The chemical problem at this site on the DUF4136 domain-containing protein, from the Bacteroidota/Chlorobiota group, was how to cover scattered aromatic rings while satisfying the polar groups between them. Every structure and outcome here came from computational prediction, and no binding was measured.

Target sequence: MINCAGSRQTDAEFQEVKTEVINNEFNIVFNSTISALREQGFYVNLIDKLQGQISAEYRFTRNSDFNGDFFEGYNPRAATSMRIDASLKELNNNRTFIEITLLESFPPPQTSYNIRIDEGSTRVVRRSHQYDTIFMEIKTRAEQSGADS

Starting minibinder: QKPINLLPFLPLEKDLESAEEKFKKNPEKYYNLGIKLINQLKEFFEGDPEFLAKVEEKEKEFKEAYKKKDYKKMAKIFLQGFNTARNAYAQQ

Predicted structure:
């Protein structure tokens, strides 16, 4: 159980965050996942229906050279890209299991002209808010597609 | 607290010109998206009166630009707001 002051999320709790059972058939959920990712601006670079795999990437525009934020600030440590890996499994005629992993990539620490070997980092997003947004988009599209069949 | 969620705003994050075209083509949709972004920032800065006041100032400018159909100004404020959210997100 995680609570208090930025409490640690357990692996079991994170598994619940990144997975869903969607009440629709596999083909509809698979296509709805692709549509949801594309509508959010991701470039889908892997579609493997037989393995139930979808991957997509979004590259952030450089924190605009001339736009700044409301405070005219710049943060060189902001994420440079996001990736979504989705794994889908048919449970039965009316239910599909989906697991999504959302990853962020960051630039290396800004030092002089240091040569670095394992600079830059990628980390798994664990906050439920982000996953809830993705799943809601998929569910909405699946419901619309099911109603149209 | 009040986590920042960048995902809903990715479609408009590009450059000023492409964002302006989206505001021109569907002004109500992207106005609502901009208000959603600003509301997240107000919630994030809710204990920081100086920062909150700046967000509220930009909100007023955004709403005024919408009334005047100044889509270039709307797009500029949106991109600044997205960068604000992106910077706040990076600090979490």
């Amino acid at each position: 159980m995680i609570n208090c002051a930025g409490s640690r999320q357990t692996d079991a709790e994170f598994q619940e965050v990144k997975t869903e059972v969607i009440n629709n058939e596999f083909n509809i959920v698979f296509n709805s996942t692709i549509s949801a990712l594309r509508e959010q601006g991701f470039y889908v670079n892997l579609i493997d229906k037989l393995q139930g795999q979808i991957s997509a990437e979004y590259r952030f525009t450089r924190n605009s050279d001339f736009n700044g934020d409301f405070f005219e600030g710049y943060n060189p440590r902001a994420a440079t890209s996001m990736r979504i890996d989705a794994s889908l499994k048919e449970l039965n005629n009316n239910r599909t299991f989906i697991e999504i992993t959302l990853l962020e990539s960051f630039p290396p620490p800004q030092t002089s002209y240091n040569i670095r070997i394992d600079e830059g980092s990628t980390r798994v997003v664990r906050r439920s808010h982000q996953y809830d947004t993705i799943f809601m988009e998929i569910k909405t599209r699946a419901e619309q597609s099911g109603a149209d069949s | 607290q009040k986590p920042i969620n960048l995902l809903p705003f990715l479609p408009l994050e590009k450059d000023l010109e492409s964002a302006e075209e989206k505001f021109k083509k569907n002004p109500e949709k992207y106005y609502n998206l901009g208000i959603k972004l600003i509301n997240q920032l107000k919630e994030f800065f809710e204990g920081d009166p100086e920062f909150l006041a700046k967000v509220e100032e930009k909100e007023k400018e955004f709403k005024e630009a919408y009334k005047k159909k100044d889509y270039k100004k709307m797009a500029k404020i949106f991109l600044q707001g997205f960068n604000t959210a992106r910077n706040a997100y990076a600090q979490q």

The binder laid its N-terminal loop across the target's Phe42, Tyr58, Phe60 and the helix bearing Gln130, while its own helices gathered around target Phe70 and Phe71. Each step edited the reference, the best design up to that point.

## Step 1: Pro3

With phenylalanine in place of Pro3, the binder was predicted to bind about as avidly as the reference. The loop proline had only grazed target Arg127 and His129, whereas the ring packed against both. The added contact brought no clear benefit, and proline stayed.

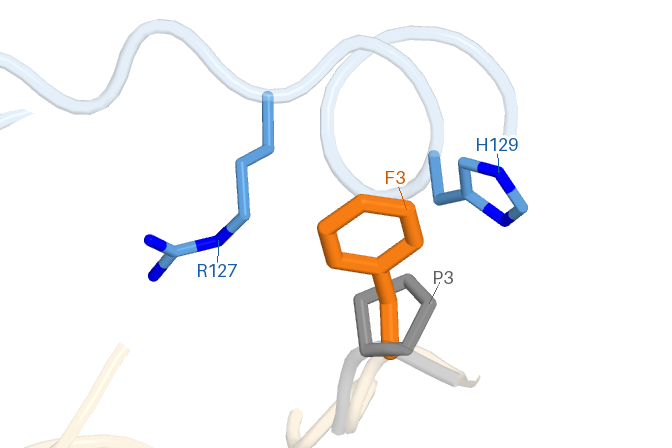
Phenylalanine in place of Pro3 near Arg127 and His129, with the old side chain gray, the new one orange and target residues blue. The close-ups each come from a single predicted structure, whose polar contacts are dashed; only those that persist from model to model count as bonds in the text.

## Step 2: Leu7

Glutamine in place of Leu7 gave a looser modelled grip. This loop leucine had lain against target Phe42, Met82, Gln130 and Ile134. Glutamine lost the first two, though it reached Thr133 and made a backbone hydrogen bond to Gln40. A polar amide probably suited this largely greasy patch poorly, and the edit was dropped.

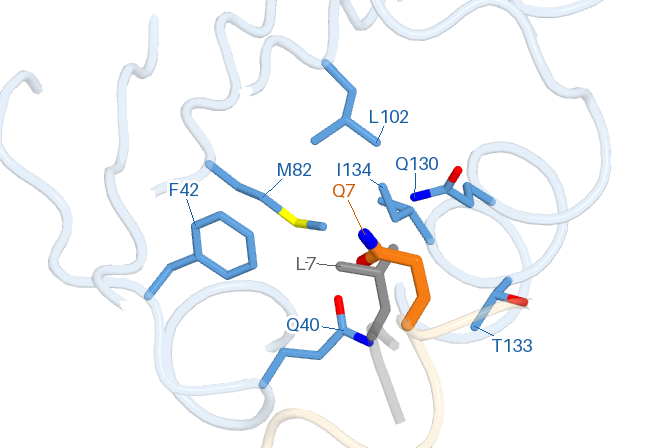
Glutamine in place of Leu7, with target Gln40, Phe42, Met82, Gln130 and Ile134.

## Step 3: Leu7

Here isoleucine in place of Leu7 raised predicted binding. It gave up target Phe42 and Ile134 but kept Met82 and Gln130, added Thr133, and bonded through its backbone to Gln40. Binder Leu6 also gained a backbone hydrogen bond to Gln130. Since glutamine had reached Gln40 and Thr133 too, the advantage plausibly lay in a compact, nonpolar side chain. This design became the reference.

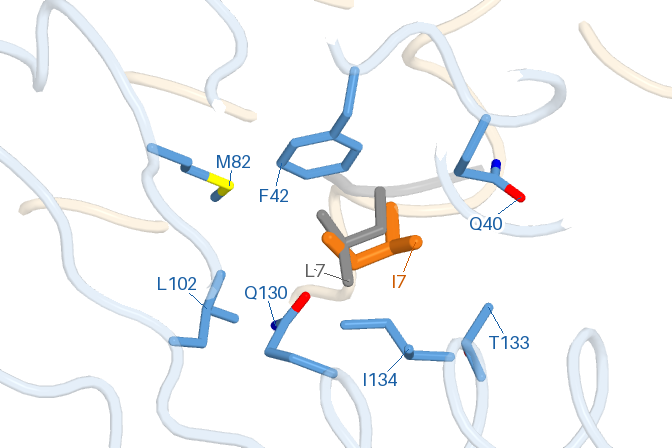
Isoleucine in place of Leu7, with target Gln40, Phe42, Met82, Gln130 and Thr133.

## Step 4: Tyr89

The mutant with leucine in place of Tyr89 was expected to bind much as the reference did. Tyrosine, on the binder's fourth helix, had packed against and hydrogen-bonded to target Glu104. Leucine, lacking a hydroxyl, leaned on Arg127 instead. The Glu104 bond appeared dispensable, but the edit was not kept.

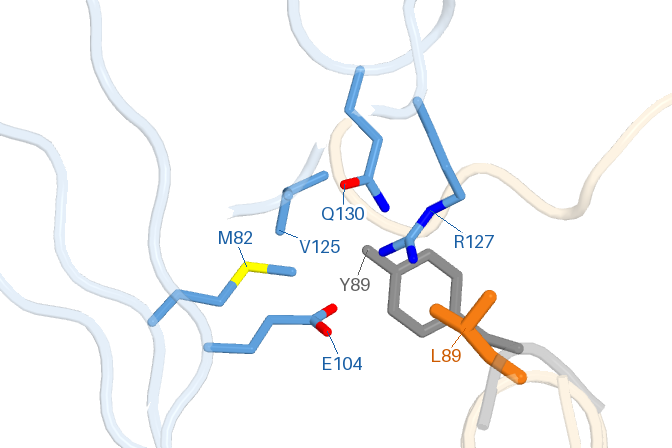
Leucine in place of Tyr89, near target Glu104 and Arg127.

## Step 5: Gln92

Glutamate in place of Gln92 left the computed grip about as tight. The C-terminal glutamine had just brushed target Arg127, while glutamate packed against it and formed a salt bridge. At a chain end, competition from water may have cancelled the benefit. Glutamine stayed.

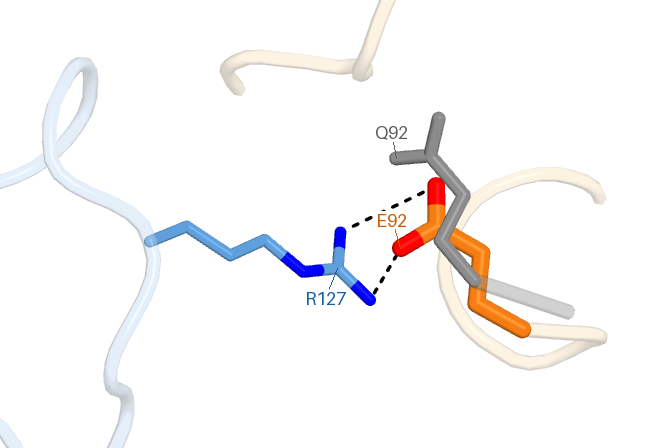
Glutamate in place of Gln92, beside target Arg127.

## Step 6: Arg86

Here tryptophan in place of Arg86 lowered predicted binding. From the fourth helix, arginine had packed on target Phe60 and Ala78 and hydrogen-bonded to Asn63 and the backbones of Thr61 and Ala79. Tryptophan lay against Phe60, Arg77 and Ala79 but made none of those bonds, which likely needed arginine's spread of donors. The edit was discarded.

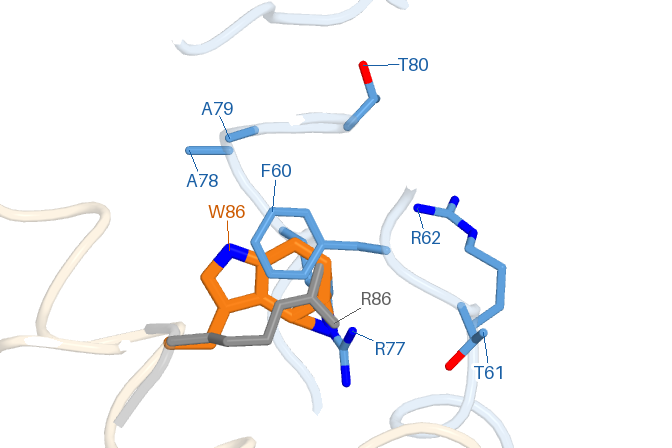
Tryptophan in place of Arg86, with target Phe60, Thr61, Arg77, Ala78 and Ala79.

## Step 7: Gln92

With valine in place of Gln92, the binder was predicted to bind about as avidly as before. Like glutamine, valine scarcely met target Arg127. Neutral polar, charged and nonpolar residues had now fared alike, suggesting that this terminus mattered little. The reference was unchanged.

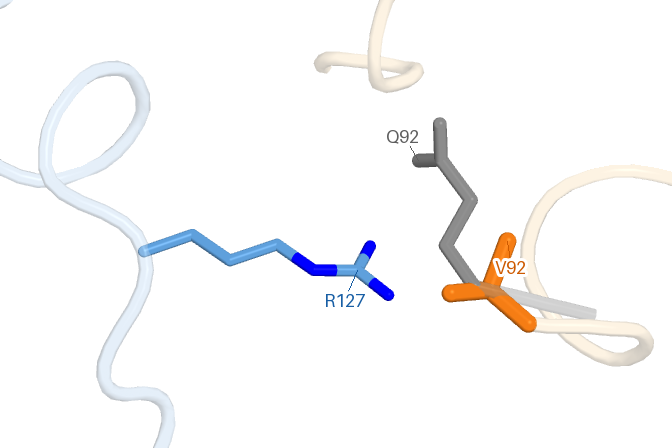
Valine in place of Gln92, near target Arg127.

## Step 8: Ile4

Threonine in place of Ile4 gave a far looser modelled grip. Threonine packed on target His129, but the backbone hydrogen bonds from binder positions 4 and 6 to Gln130 disappeared, as did Ile7's packing there and Pro11's against target Gln40. The smaller, polar residue may have reseated the loop. Those bonds had also vanished harmlessly in step 4, so their loss alone did not explain the drop. Isoleucine stayed.

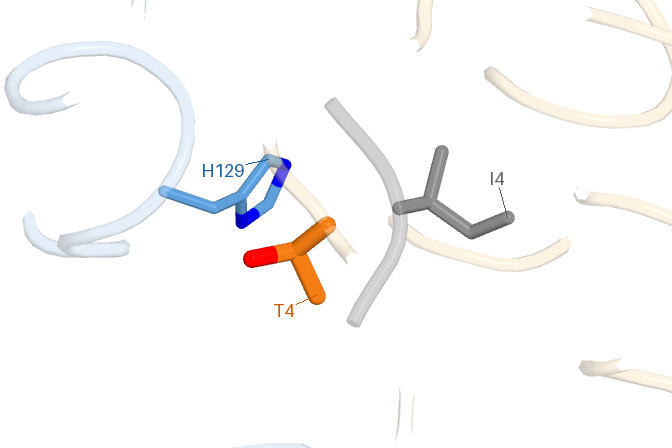
Threonine in place of Ile4 near target His129, with the old binder laid onto the new pose.

## Step 9: Phe51

Here arginine in place of Phe51 raised predicted binding. Both residues packed on target Phe71 from the binder's third helix. Arginine can lay its positive charge against an aromatic face while tolerating water, but the unchanged contacts did not establish a cause. This design, carrying Ile7 and Arg51, became the reference.

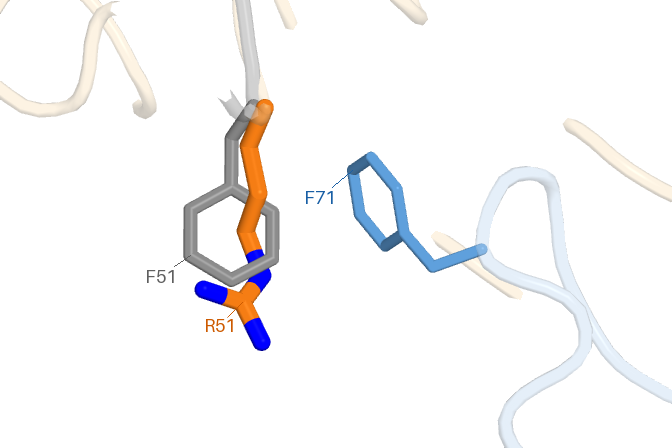
Arginine in place of Phe51, beside target Phe71.

## Step 10: Arg86

On this reference, the mutant with tryptophan in place of Arg86 was expected to bind far less avidly. The indole packed on target Phe60 and Thr80, again forfeiting arginine's bonds to the Thr61 and Ala79 backbones. Binder Glu13 also lost its hydrogen bonds to Thr61. The repeat strengthened the inference that bulk could not replace arginine's donors, and Arg86 stayed.

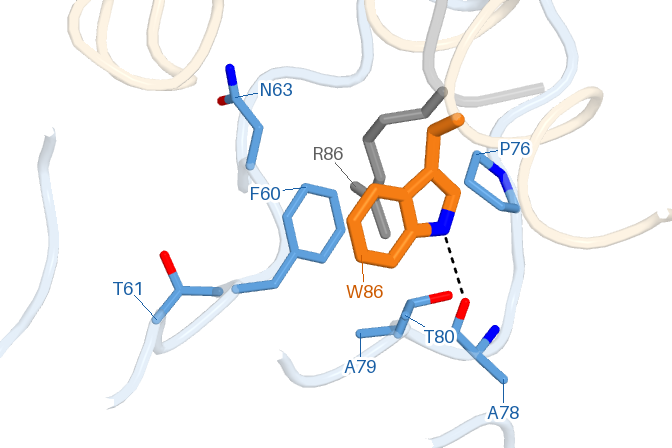
Tryptophan in place of Arg86, with target Phe60, Thr61, Ala79 and Thr80.

## Step 11: Asn26

Aspartate in place of Asn26 left the computed grip essentially unchanged. Neither residue in this binder loop made lasting contact with the target, so the new charge presumably had nothing to act on. It was not carried forward.

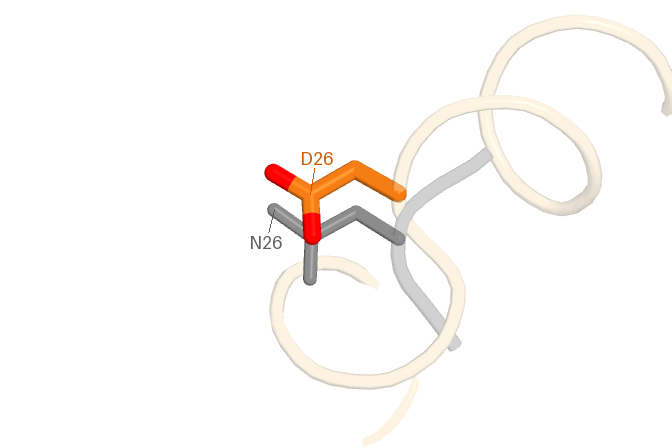
Aspartate in place of Asn26, with no target residue close enough to draw.

## Step 12: Leu10

Here tryptophan in place of Leu10 sharply lowered predicted binding. The loop leucine had nestled against target Phe42, Tyr58 and Phe60. Tryptophan kept the latter two and the backbone bond to Tyr58, but exchanged Phe42 for Met82. Binder Ile7 lost both Met82 and its bond to Gln40, suggesting that the large ring crowded its neighbour. Leucine was retained.

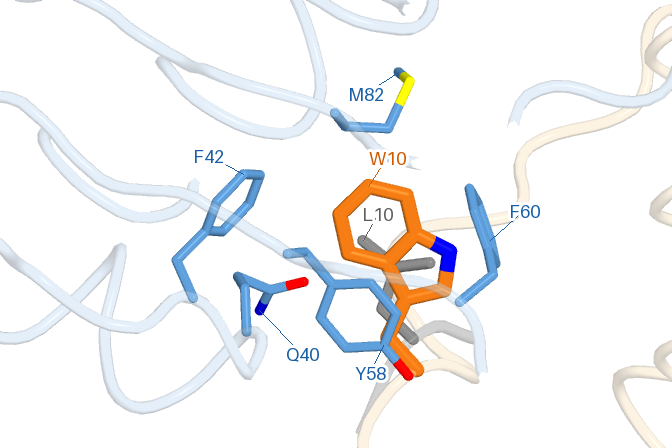
Tryptophan in place of Leu10, with target Gln40, Phe42, Tyr58, Phe60 and Met82.

## Step 13: Leu16

With isoleucine in place of Leu16, the binder was predicted to bind about as well as the reference. Leucine, in the first helix, had only skimmed target Phe66, and isoleucine made no persistent contact. Little seemed to be at stake, and leucine stayed.

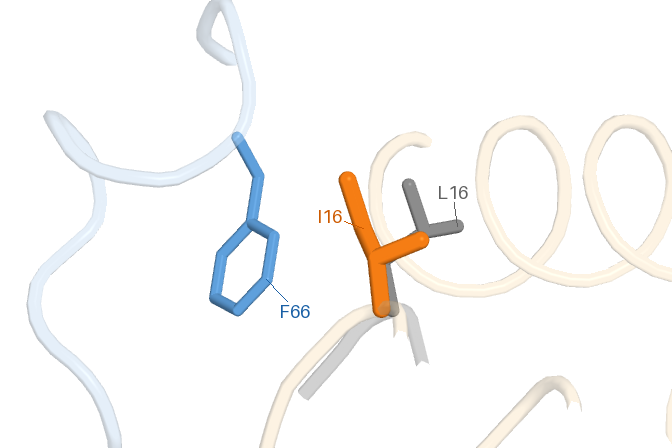
Isoleucine in place of Leu16, near target Phe66.

## Step 14: Asn5

Serine in place of Asn5 loosened the modelled grip. The loop asparagine had hydrogen-bonded to target Thr133 and the His129 backbone while packing on His129 and Gln130. Serine barely reached the latter pair and made neither bond, probably because it was too short. The edit was dropped.

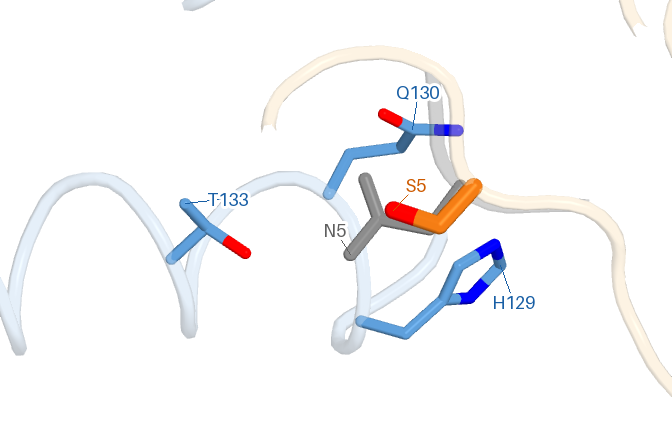
Serine in place of Asn5, with target His129, Gln130 and Thr133.

## Step 15: Ile7

Here phenylalanine in place of Ile7 lowered predicted binding. The ring kept packing on target Gln40 and Thr133 and reached Phe42 and Ile134, but lost Met82, Gln130 and the backbone bond to Gln40. Together with the glutamine result, this suggested that the position needed both nonpolar character and modest size. Isoleucine stayed.

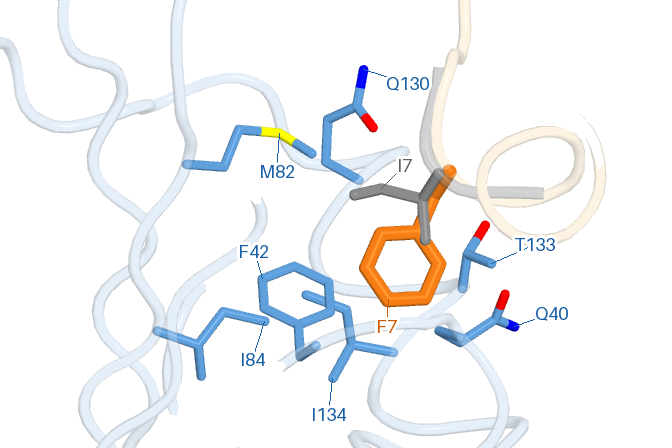
Phenylalanine in place of Ile7, with target Gln40, Phe42, Met82, Gln130, Thr133 and Ile134.

## Step 16: Glu13

The mutant with phenylalanine in place of Glu13 was expected to bind more avidly than the reference. The loop glutamate had hydrogen-bonded to target Tyr58 and Thr61, whereas phenylalanine made no stable target contact. Elsewhere, binder Pro11 gained a backbone bond to Tyr58 and binder Gln80 bonded to the target's Phe66 backbone, while Ile7 lost its bond to Gln40. Any benefit was presumably indirect, perhaps from resettling the loop, and the contacts left it unexplained. The edit was kept.

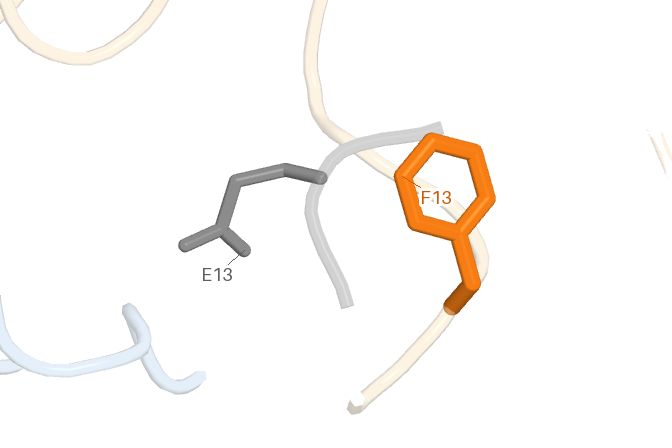
Phenylalanine in place of Glu13, with the old binder laid onto the new pose and no target residue close enough to draw.

## The resulting design

The best design carried Ile7, Phe13 and Arg51. It was predicted to bind far better than the starting binder, with a confidently modelled interface.

Final sequence: QKPINLIPFLPLFKDLESAEEKFKKNPEKYYNLGIKLINQLKEFFEGDPERLAKVEEKEKEFKEAYKKKDYKKMAKIFLQGFNTARNAYAQQ

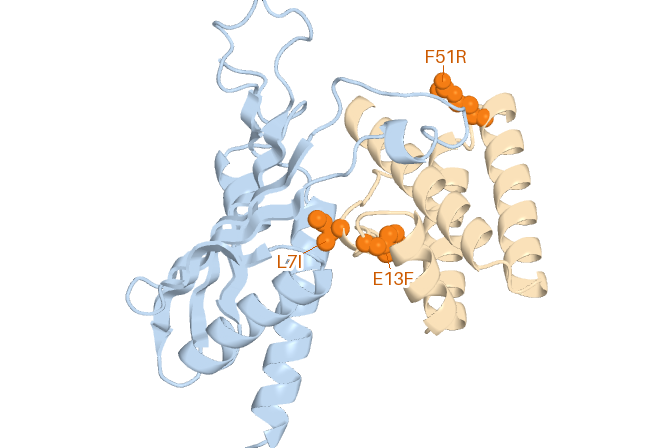
The whole final complex, with the target pale blue, the binder pale orange and side chains differing from the start as orange spheres.

## What the target wanted

In the binder's N-terminal loop, the predictions favored isoleucine over threonine at 4, asparagine's reach at 5 toward target His129 and Thr133, compact nonpolar isoleucine at 7, and leucine at 10 against target Phe42, Tyr58 and Phe60. On the fourth helix they favored Arg86, bonding to the target's Thr61 and Ala79 backbones.

Target Phe70 and Phe71 were cradled by binder Leu41, Phe45, Arg51, Lys54, Val55, Lys58, Ile77, Gln80 and Thr84, while binder Asn83 and Asn87 hydrogen-bonded to the adjoining target loop. Of these, only position 51 was varied. The preferences for arginine there and phenylalanine at 13 had no clear structural cause.

The predictions argued against large aromatics at 7, 10 and 86, glutamine at 7, and a shortened side chain at 5. The edits tried at 3, 16, 26, 89 and 92 made little computed difference, even when they added packing or a salt bridge.